The target was NACHT, LRR and PYD domains-containing protein 12-like isoform X4 from Macaca, possibly a single domain of it.

Target sequence: MTILEKGIKPNFQLVVTLLYIYFITEASRNFRSFQLCSLPVSQLHLLCQALRNPYCKIKDLRFFRRLISSSCGALAAVLSSNQWLTELEFSETKLEASALKLLCEGLKDTNCKLQKLKLCASLLPEGSEAVCRYLSCVLICNPDLTELDPSENPLGDIGVKYLCVGLRHSNCKVEKLDLL

Starting minibinder sequence: NPSTFDVDMSEFNDIDMDNLTPDEQIDVANRHKDTMARNMSKVMSEEQVERFRKFADEAISALREVYEEERANQ

Predicted structure:
Amino acid sequence: MTILEKGIKPNFQLVVTLLYIYFITEASRNFRSFQLCSLPVSQLHLLCQALRNPYCKIKDLRFFRRLISSSCGALAAVLSSNQWLTELEFSETKLEASALKLLCEGLKDTNCKLQKLKLCASLLPEGSEAVCRYLSCVLICNPDLTELDPSENPLGDIGVKYLCVGLRHSNCKVEKLDLL
Amino acid sequence: NPSTFDVDMSEFNDIDMDNLTPDEQIDVANRHKDTMARNMSKVMSEEQVERFRKFADEAISALREVYEEERANQ
């Protein structure tokens, strides 16, 4: 209620964002893990605004199924600003290479504190080789990342070779890798 | 998993948030409140849910007052 108490005139977006902030902050008192099923685009942007709030202490965020590529820019912004989130999981989300490119820009940000990235069965086949290049760059640029799970995705031999370049780099701290 | 809060907001899939009248916006805000409270009630105390409902009601009331003021000035 601090924003409303400061005399800021509310609008519809602000009100719904404040509801999300309160909802997530209250959940973070009892839970560190938050799972969302088939989240609509309109809700993901609002959720991401709430996740950037410093009172949101969710550590583990999981998306099950539907996630639209255009929404991953908002999620990348969370990764570059949020100090609490350490685990991010996508499952059955069918993400495009363009979405992963945006997400990986957030993961490379020096402010990103993410330690675990799980993409099990979450990528579309098209562009999977490019995704492996993006992830390889993340391994080089983000020494906080200790676990990568790209299992059950069609990475191919060339994709795996790209990942290995990143994994062998001295900055890479990945200790757990699941390729199957 | 007892440590995970599972949330379903899929009821809002077909809502175009950018093309709502003021009255529709109040309705949608109240629907967010009701849906969030329902999800909370599965795993949180009645006191926690009631505090959320009070917060949400205050925020929605403030929005309604803005719209009432705007109508009075037209």

All structures and binding outcomes here were computed, and none came from an assay.

Given glutamine in place of Asp18 and phenylalanine in place of Met36, the first candidate was expected to bind far better than the starting design. Binder residue 18, in a loop, made no lasting contact in either form. Phe36, in the first helix, lay against the target's Leu19, Tyr20 and Phe23, as methionine had. A rigid ring plausibly filled this hydrophobic patch better, although neither mutation was tested alone. Both were kept, and this candidate became the incumbent.

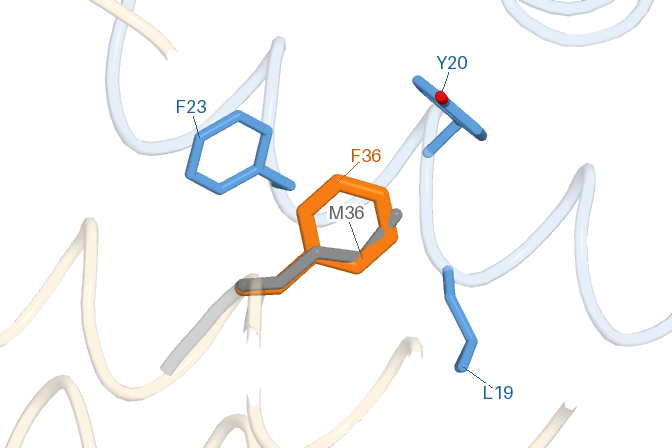
Phenylalanine in place of Met36 beside target Leu19, Tyr20 and Phe23, with the old side chain gray, the new one orange and target residues blue. In every panel, a dashed line is a polar contact in that particular model; only those that persist from model to model count as bonds in the text.

Tyrosine in place of Phe52 and methionine in place of Leu63 likely made the binder neither tighter nor looser. In the second helix, Tyr52 kept the target's Tyr22 but lost its Leu19, while Met63 preserved leucine's contacts with target Asn11, Phe12 and Val15. Another long, nonpolar side chain apparently sufficed there. The incumbent stayed.

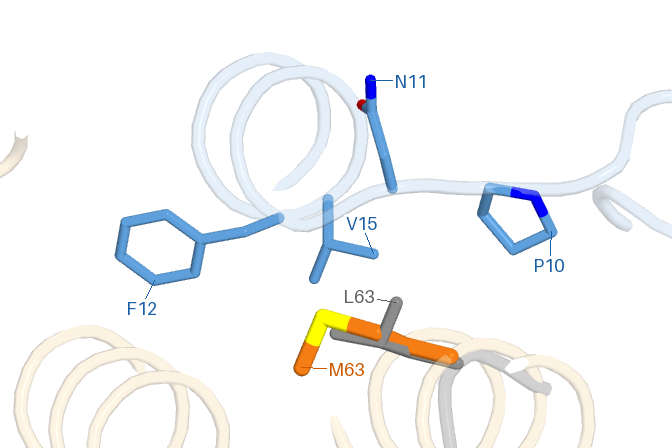
Methionine in place of Leu63, with target Pro10, Asn11, Phe12 and Val15.

The candidate with tyrosine in place of Phe5 and threonine in place of Arg51 showed roughly equal predicted affinity and was not adopted. In the binder's strand, Tyr5 still nestled among target Phe23, Ala27, Phe31 and Phe34, with its backbone hydrogen-bonded to Ser33 and Gln35. Binder residue 51 only grazed the target's Tyr22 before and after, so little had changed.

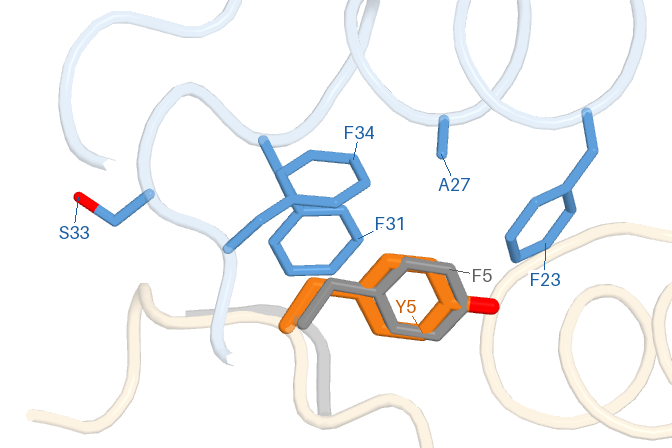
Tyrosine in place of Phe5, with target Phe23, Ala27, Phe31, Ser33 and Phe34.

With aspartate in place of both Thr4 and Phe5, the next candidate greatly underperformed the incumbent in the model and was dropped. Thr4 had touched the target's Ser33 and hydrogen-bonded to its Arg62, whereas Asp4 merely brushed its Phe31. Asp5 gave up the aromatic cluster and paired with target Arg32 instead of Ser33 and Gln35. A charged side chain probably could not occupy the ring's nonpolar site.

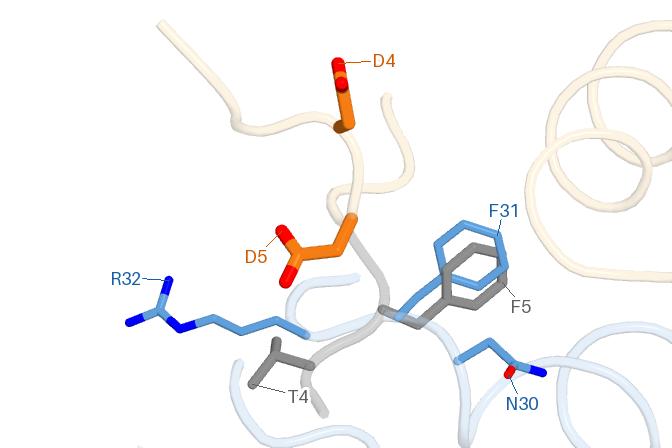
Aspartate in place of Thr4 and Phe5 near target Asn30, Phe31 and Arg32, with the old binder overlaid on the new pose.

Valine in place of Leu63 and isoleucine in place of Val66 weakened predicted binding severely and were discarded. Val63 retained leucine's target partners and added Pro10, while Ile66 kept Pro10 but lost Lys9. Far from these second-helix positions, the binder's Asp6, Val7 and Met9 lost contacts with target Gln35, Leu36 and Leu39, respectively. The local contacts did not explain so large a decline.

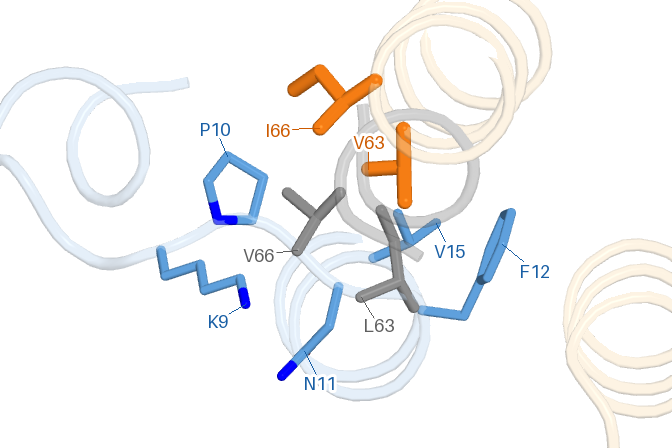
Valine in place of Leu63 and isoleucine in place of Val66, with target Lys9, Pro10, Asn11, Phe12 and Val15.

Binding was evaluated for proline in place of Thr4 and leucine in place of Phe36, which hurt it in the model. Pro4 rested on target Ser33, Phe34 and Gln35 but lacked threonine's hydrogen bond to Arg62. Leu36 met the same target residues as phenylalanine, perhaps with less surface. Either could have been responsible, and neither was kept.

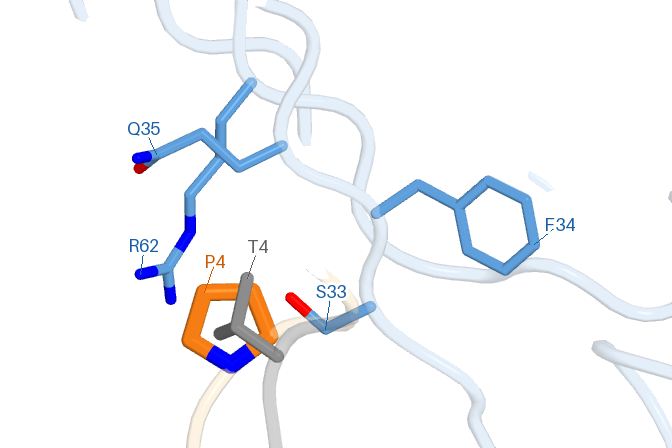
Proline in place of Thr4, with target Ser33, Phe34, Gln35 and Arg62.

Given valine in place of Asn13 and glutamate in place of Asp27, binding was expected to improve. The binder's loop residue 13 moved from the target's Pro40 to its Arg66, and first-helix residue 27 had no stable contact in either form. The binder's Met9 gained a backbone hydrogen bond with target Cys37, and Thr4 hydrogen-bonded to target Ser33. Firmer strand pairing may have helped, though neither mutation could be credited alone. This candidate became the incumbent.

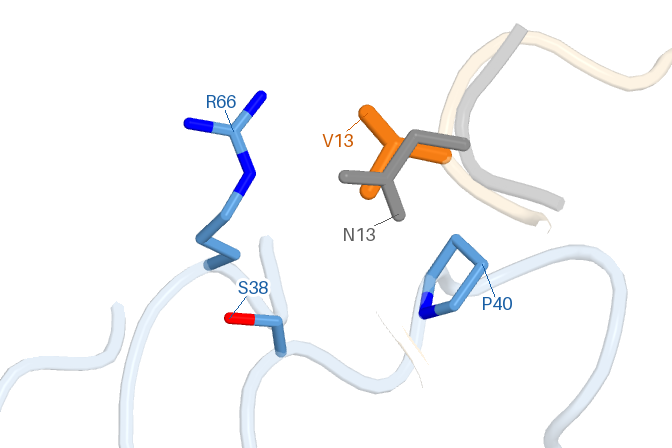
Valine in place of Asn13, with target Ser38, Pro40 and Arg66.

Lysine in place of Gln25 and histidine in place of Ala59 likely left the binder about as tight as the incumbent. Lys25, in the first helix, leaned on the target's Phe12 as glutamine had. His59, in the second, settled against target Ile3 and Val15, which alanine had scarcely reached. The added contact brought no evident benefit, and the pair was set aside.

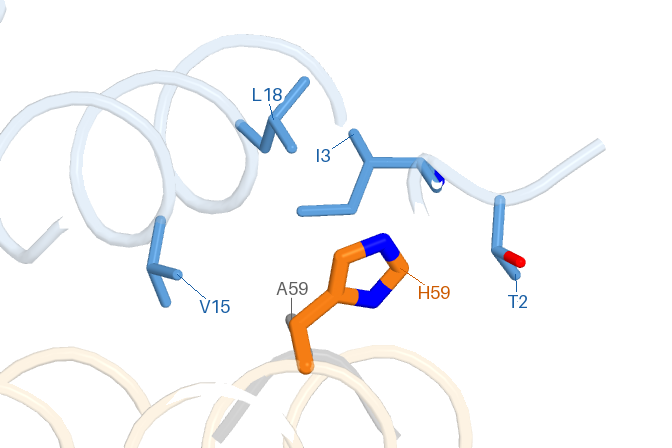
Histidine in place of Ala59, with target Thr2, Ile3, Val15 and Leu18.

The candidate with tryptophan in place of Phe36 and tyrosine in place of Phe52 showed a loss of predicted affinity and was dropped. Trp36 kept target Leu19, Tyr20 and Phe23. Tyr52 stayed on target Tyr22 but traded packing on Leu19 for a hydrogen bond to its backbone, and the binder's Gln48 lost its bond to target Glu26. Because Tyr52 had been tolerated earlier, tryptophan's bulk was the likelier cause.

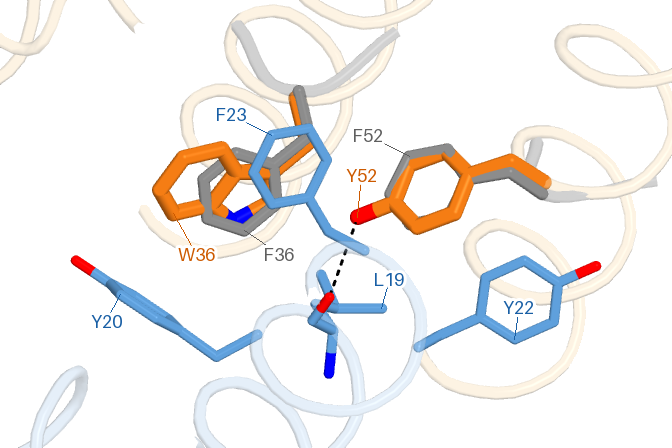
Tryptophan in place of Phe36 and tyrosine in place of Phe52, with target Leu19, Tyr20, Tyr22 and Phe23.

With serine in place of Val13 and lysine in place of Leu20, the next candidate roughly matched the incumbent in the model and did not replace it. Both loop positions loosened: Ser13 only skimmed the target's Arg66, and Lys20 left its Phe12. New hydrogen bonds from the backbone of the binder's Ser10 and Phe12 to target Arg66 may have compensated.

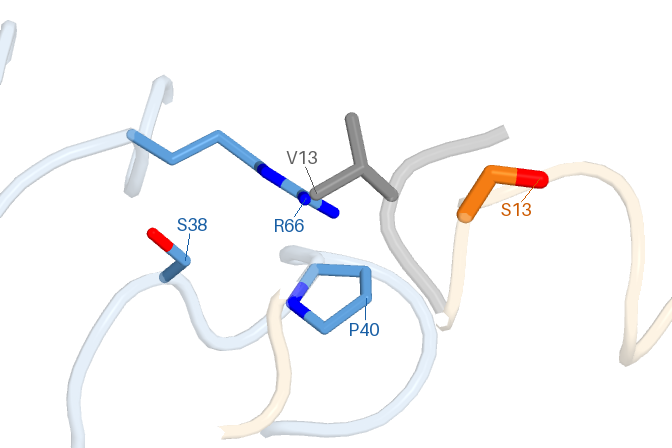
Serine in place of Val13, with target Ser38, Pro40 and Arg66.

Isoleucine in place of Val7 and histidine in place of Phe52 had little effect on predicted binding and were not retained. In the strand, Ile7 added target Phe34 to valine's Phe23 and Leu36, keeping the backbone pairing with Gln35 but not Cys37. His52 held target Tyr22 and lost Leu19, again suggesting that this contact was dispensable.

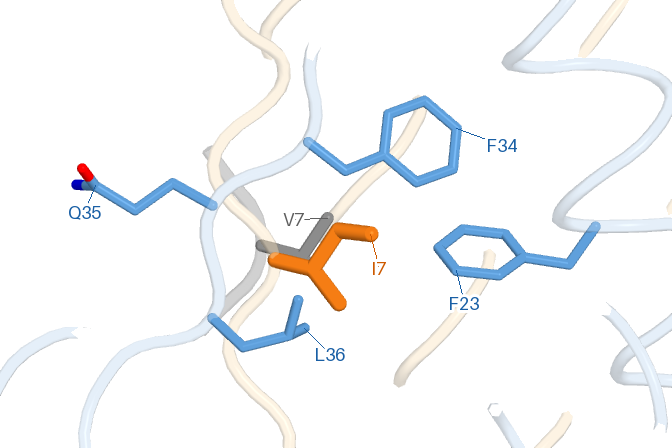
Isoleucine in place of Val7, with target Phe23, Phe34, Gln35 and Leu36.

Binding was evaluated for isoleucine in place of Phe55 and serine in place of Leu63, which lowered it in the model. In the second helix, Ile55 lost target Leu18 and Leu19, keeping Tyr22, and Ser63 lost Asn11 and Val15, keeping Phe12. The binder's Leu20 and Val28 also came away from the target's Phe12. The smaller side chains probably thinned the hydrophobic packing, and the incumbent stood.

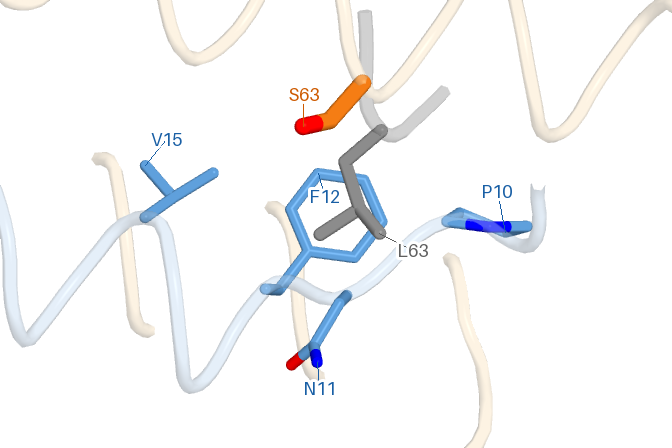
Serine in place of Leu63, with target Pro10, Asn11, Phe12 and Val15.

Given glutamate in place of Ser10 and alanine in place of Phe55, expected binding was essentially unaltered. Loop residue 10 remained at the fringe of target Cys37 and Ser38. Ala55 shed target Leu18 and Leu19 just as isoleucine had, which suggested that Ser63 had been the costlier mutation in the preceding candidate. Neither mutation was carried forward.

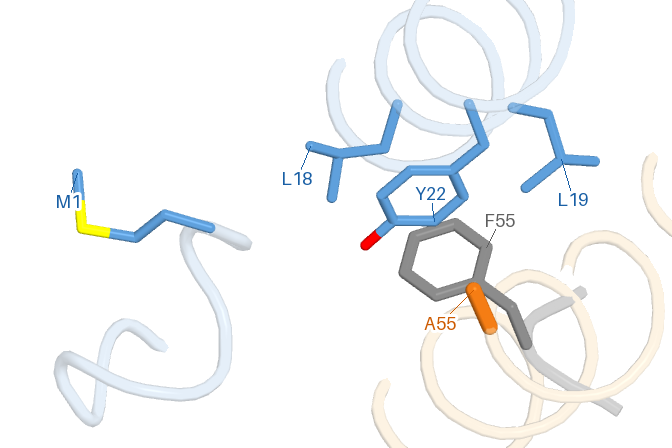
Alanine in place of Phe55, with target Met1, Leu18, Leu19 and Tyr22.

Leucine in place of Lys33 and tyrosine in place of Phe36 likely made the binder looser and were rejected. First-helix residue 33 hardly reached the target's Leu19 in either form. Tyr36 kept phenylalanine's partners and added a hydrogen bond to target Gln43. That bond may not have repaid the cost of placing a hydroxyl in a largely nonpolar site.

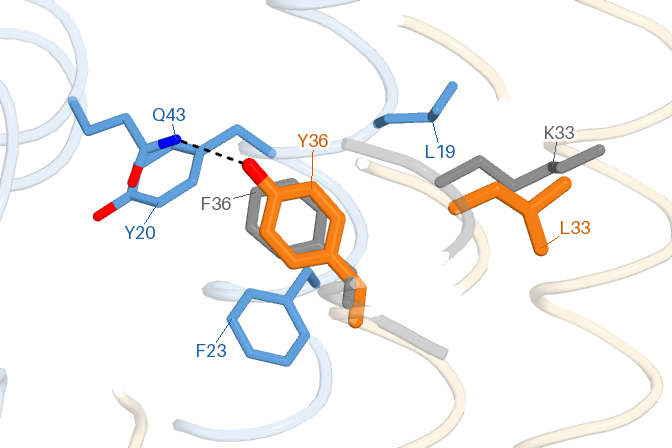
Tyrosine in place of Phe36 and leucine in place of Lys33, with target Leu19, Tyr20, Phe23 and Gln43.

The candidate with aspartate in place of Thr4 and leucine in place of Phe36 showed a large loss of predicted affinity and was discarded. Leu36 kept the same target neighbours, but Asp4 lost threonine's hydrogen bond to target Ser33 and its packing on Ser33 and Phe34. The binder's Asp6 and Met9 also lost their bonds to target Gln35 and Cys37. Both candidates carrying Asp4 had now fared very poorly, suggesting that it unsettled the adjoining strand.

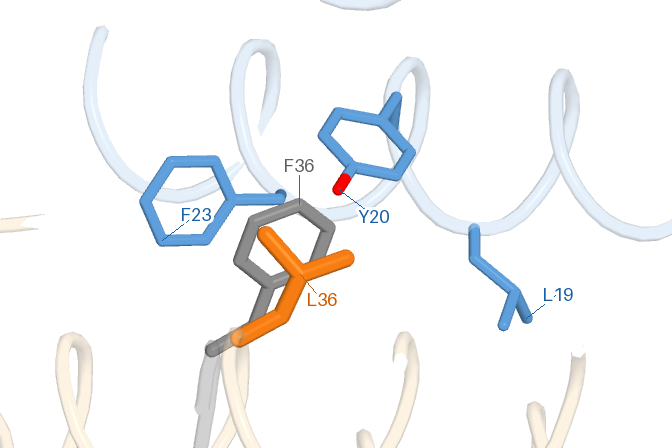
Leucine in place of Phe36, with target Leu19, Tyr20 and Phe23.

With arginine in place of Gln25 and leucine in place of Phe36, the next candidate underperformed the incumbent in the model and was dropped. Arg25 still lay on the target's Phe12, and Leu36 on its Leu19, Tyr20 and Phe23, but the same bonds from binder Asp6 and Met9 disappeared. Since lysine had been tolerated at position 25 and every Leu36 candidate had declined, leucine was the stronger suspect.

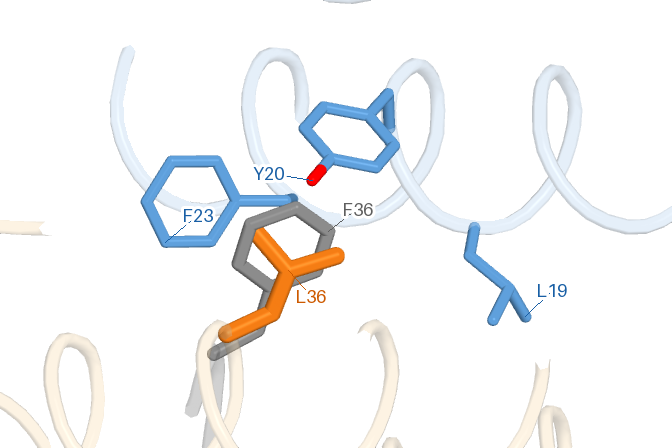
Leucine in place of Phe36 in the Arg25 candidate, with target Leu19, Tyr20 and Phe23.

Isoleucine in place of Asp8 and tyrosine in place of Gln25 sharply weakened predicted binding and were not kept. Strand residue 8 lost its slight contact with the target's Cys37, while Tyr25 remained on the target's Phe12. The binder's Val7 and Met9 both lost backbone bonds with Cys37, and Val7 left target Phe23. Disrupted strand pairing was a plausible cause, though it could not be assigned to either mutation.

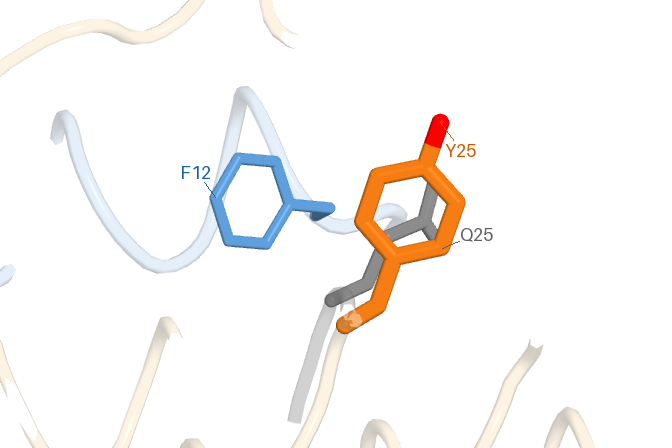
Tyrosine in place of Gln25 beside target Phe12, with the old binder overlaid on the new pose.

Binding was evaluated for isoleucine in place of His32 and tyrosine in place of Ala56, which hurt it badly in the model. In the first helix, Ile32 kept target Val16 and gained Leu19, but lost Tyr20 and the hydrogen bond to Gln43. In the second, Tyr56 put a large ring where alanine had met target Leu19, and bonded to that residue's backbone. The lost polar anchor, crowding, or both may have been responsible. The incumbent was retained.

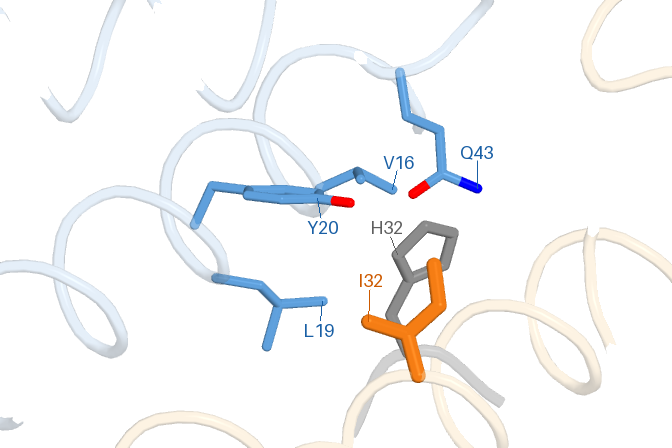
Isoleucine in place of His32, with target Val16, Leu19, Tyr20 and Gln43.

The best design overall was the seventh candidate, with valine in place of Asn13, glutamine in place of Asp18, glutamate in place of Asp27 and phenylalanine in place of Met36. It was predicted to bind far better than the starting design, through a confidently modelled interface.

Final sequence: NPSTFDVDMSEFVDIDMQNLTPDEQIEVANRHKDTFARNMSKVMSEEQVERFRKFADEAISALREVYEEERANQ

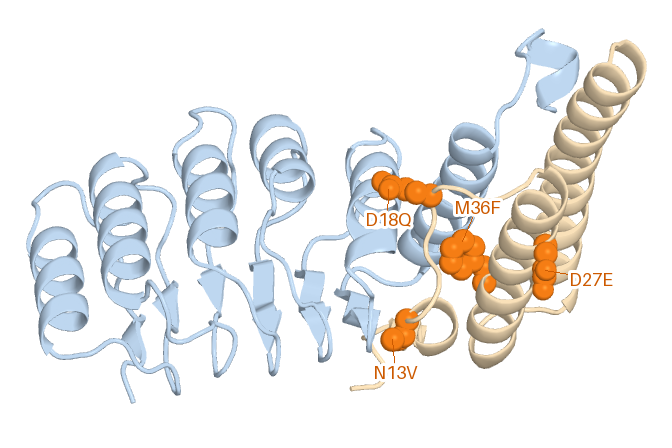
The final complex, with the target pale blue, the binder pale orange and side chains that differ from the start as orange spheres.

The predictions favored a binder that paired a strand with the target's Ser33, Gln35 and Cys37 and covered the nonpolar helical face from its Phe12 to Phe23. Along that strand, they favored threonine at binder position 4, phenylalanine or tyrosine at 5, and valine or isoleucine at 7. In the helices, they favored phenylalanine at 36 against target Leu19, Tyr20 and Phe23, and leucine or methionine at 63 against target Phe12 and Val15. Histidine at 32 and alanine at 56 appeared worth preserving, whereas positions 51, 52, 55 and 59 tolerated change.

The model disfavored candidates with aspartate at 4 or 5, leucine, tyrosine or tryptophan at 36, or valine or serine at 63, as well as the pairing of Ile8 with Tyr25. Because mutations always came in pairs, these preferences remained inferences about predicted binding.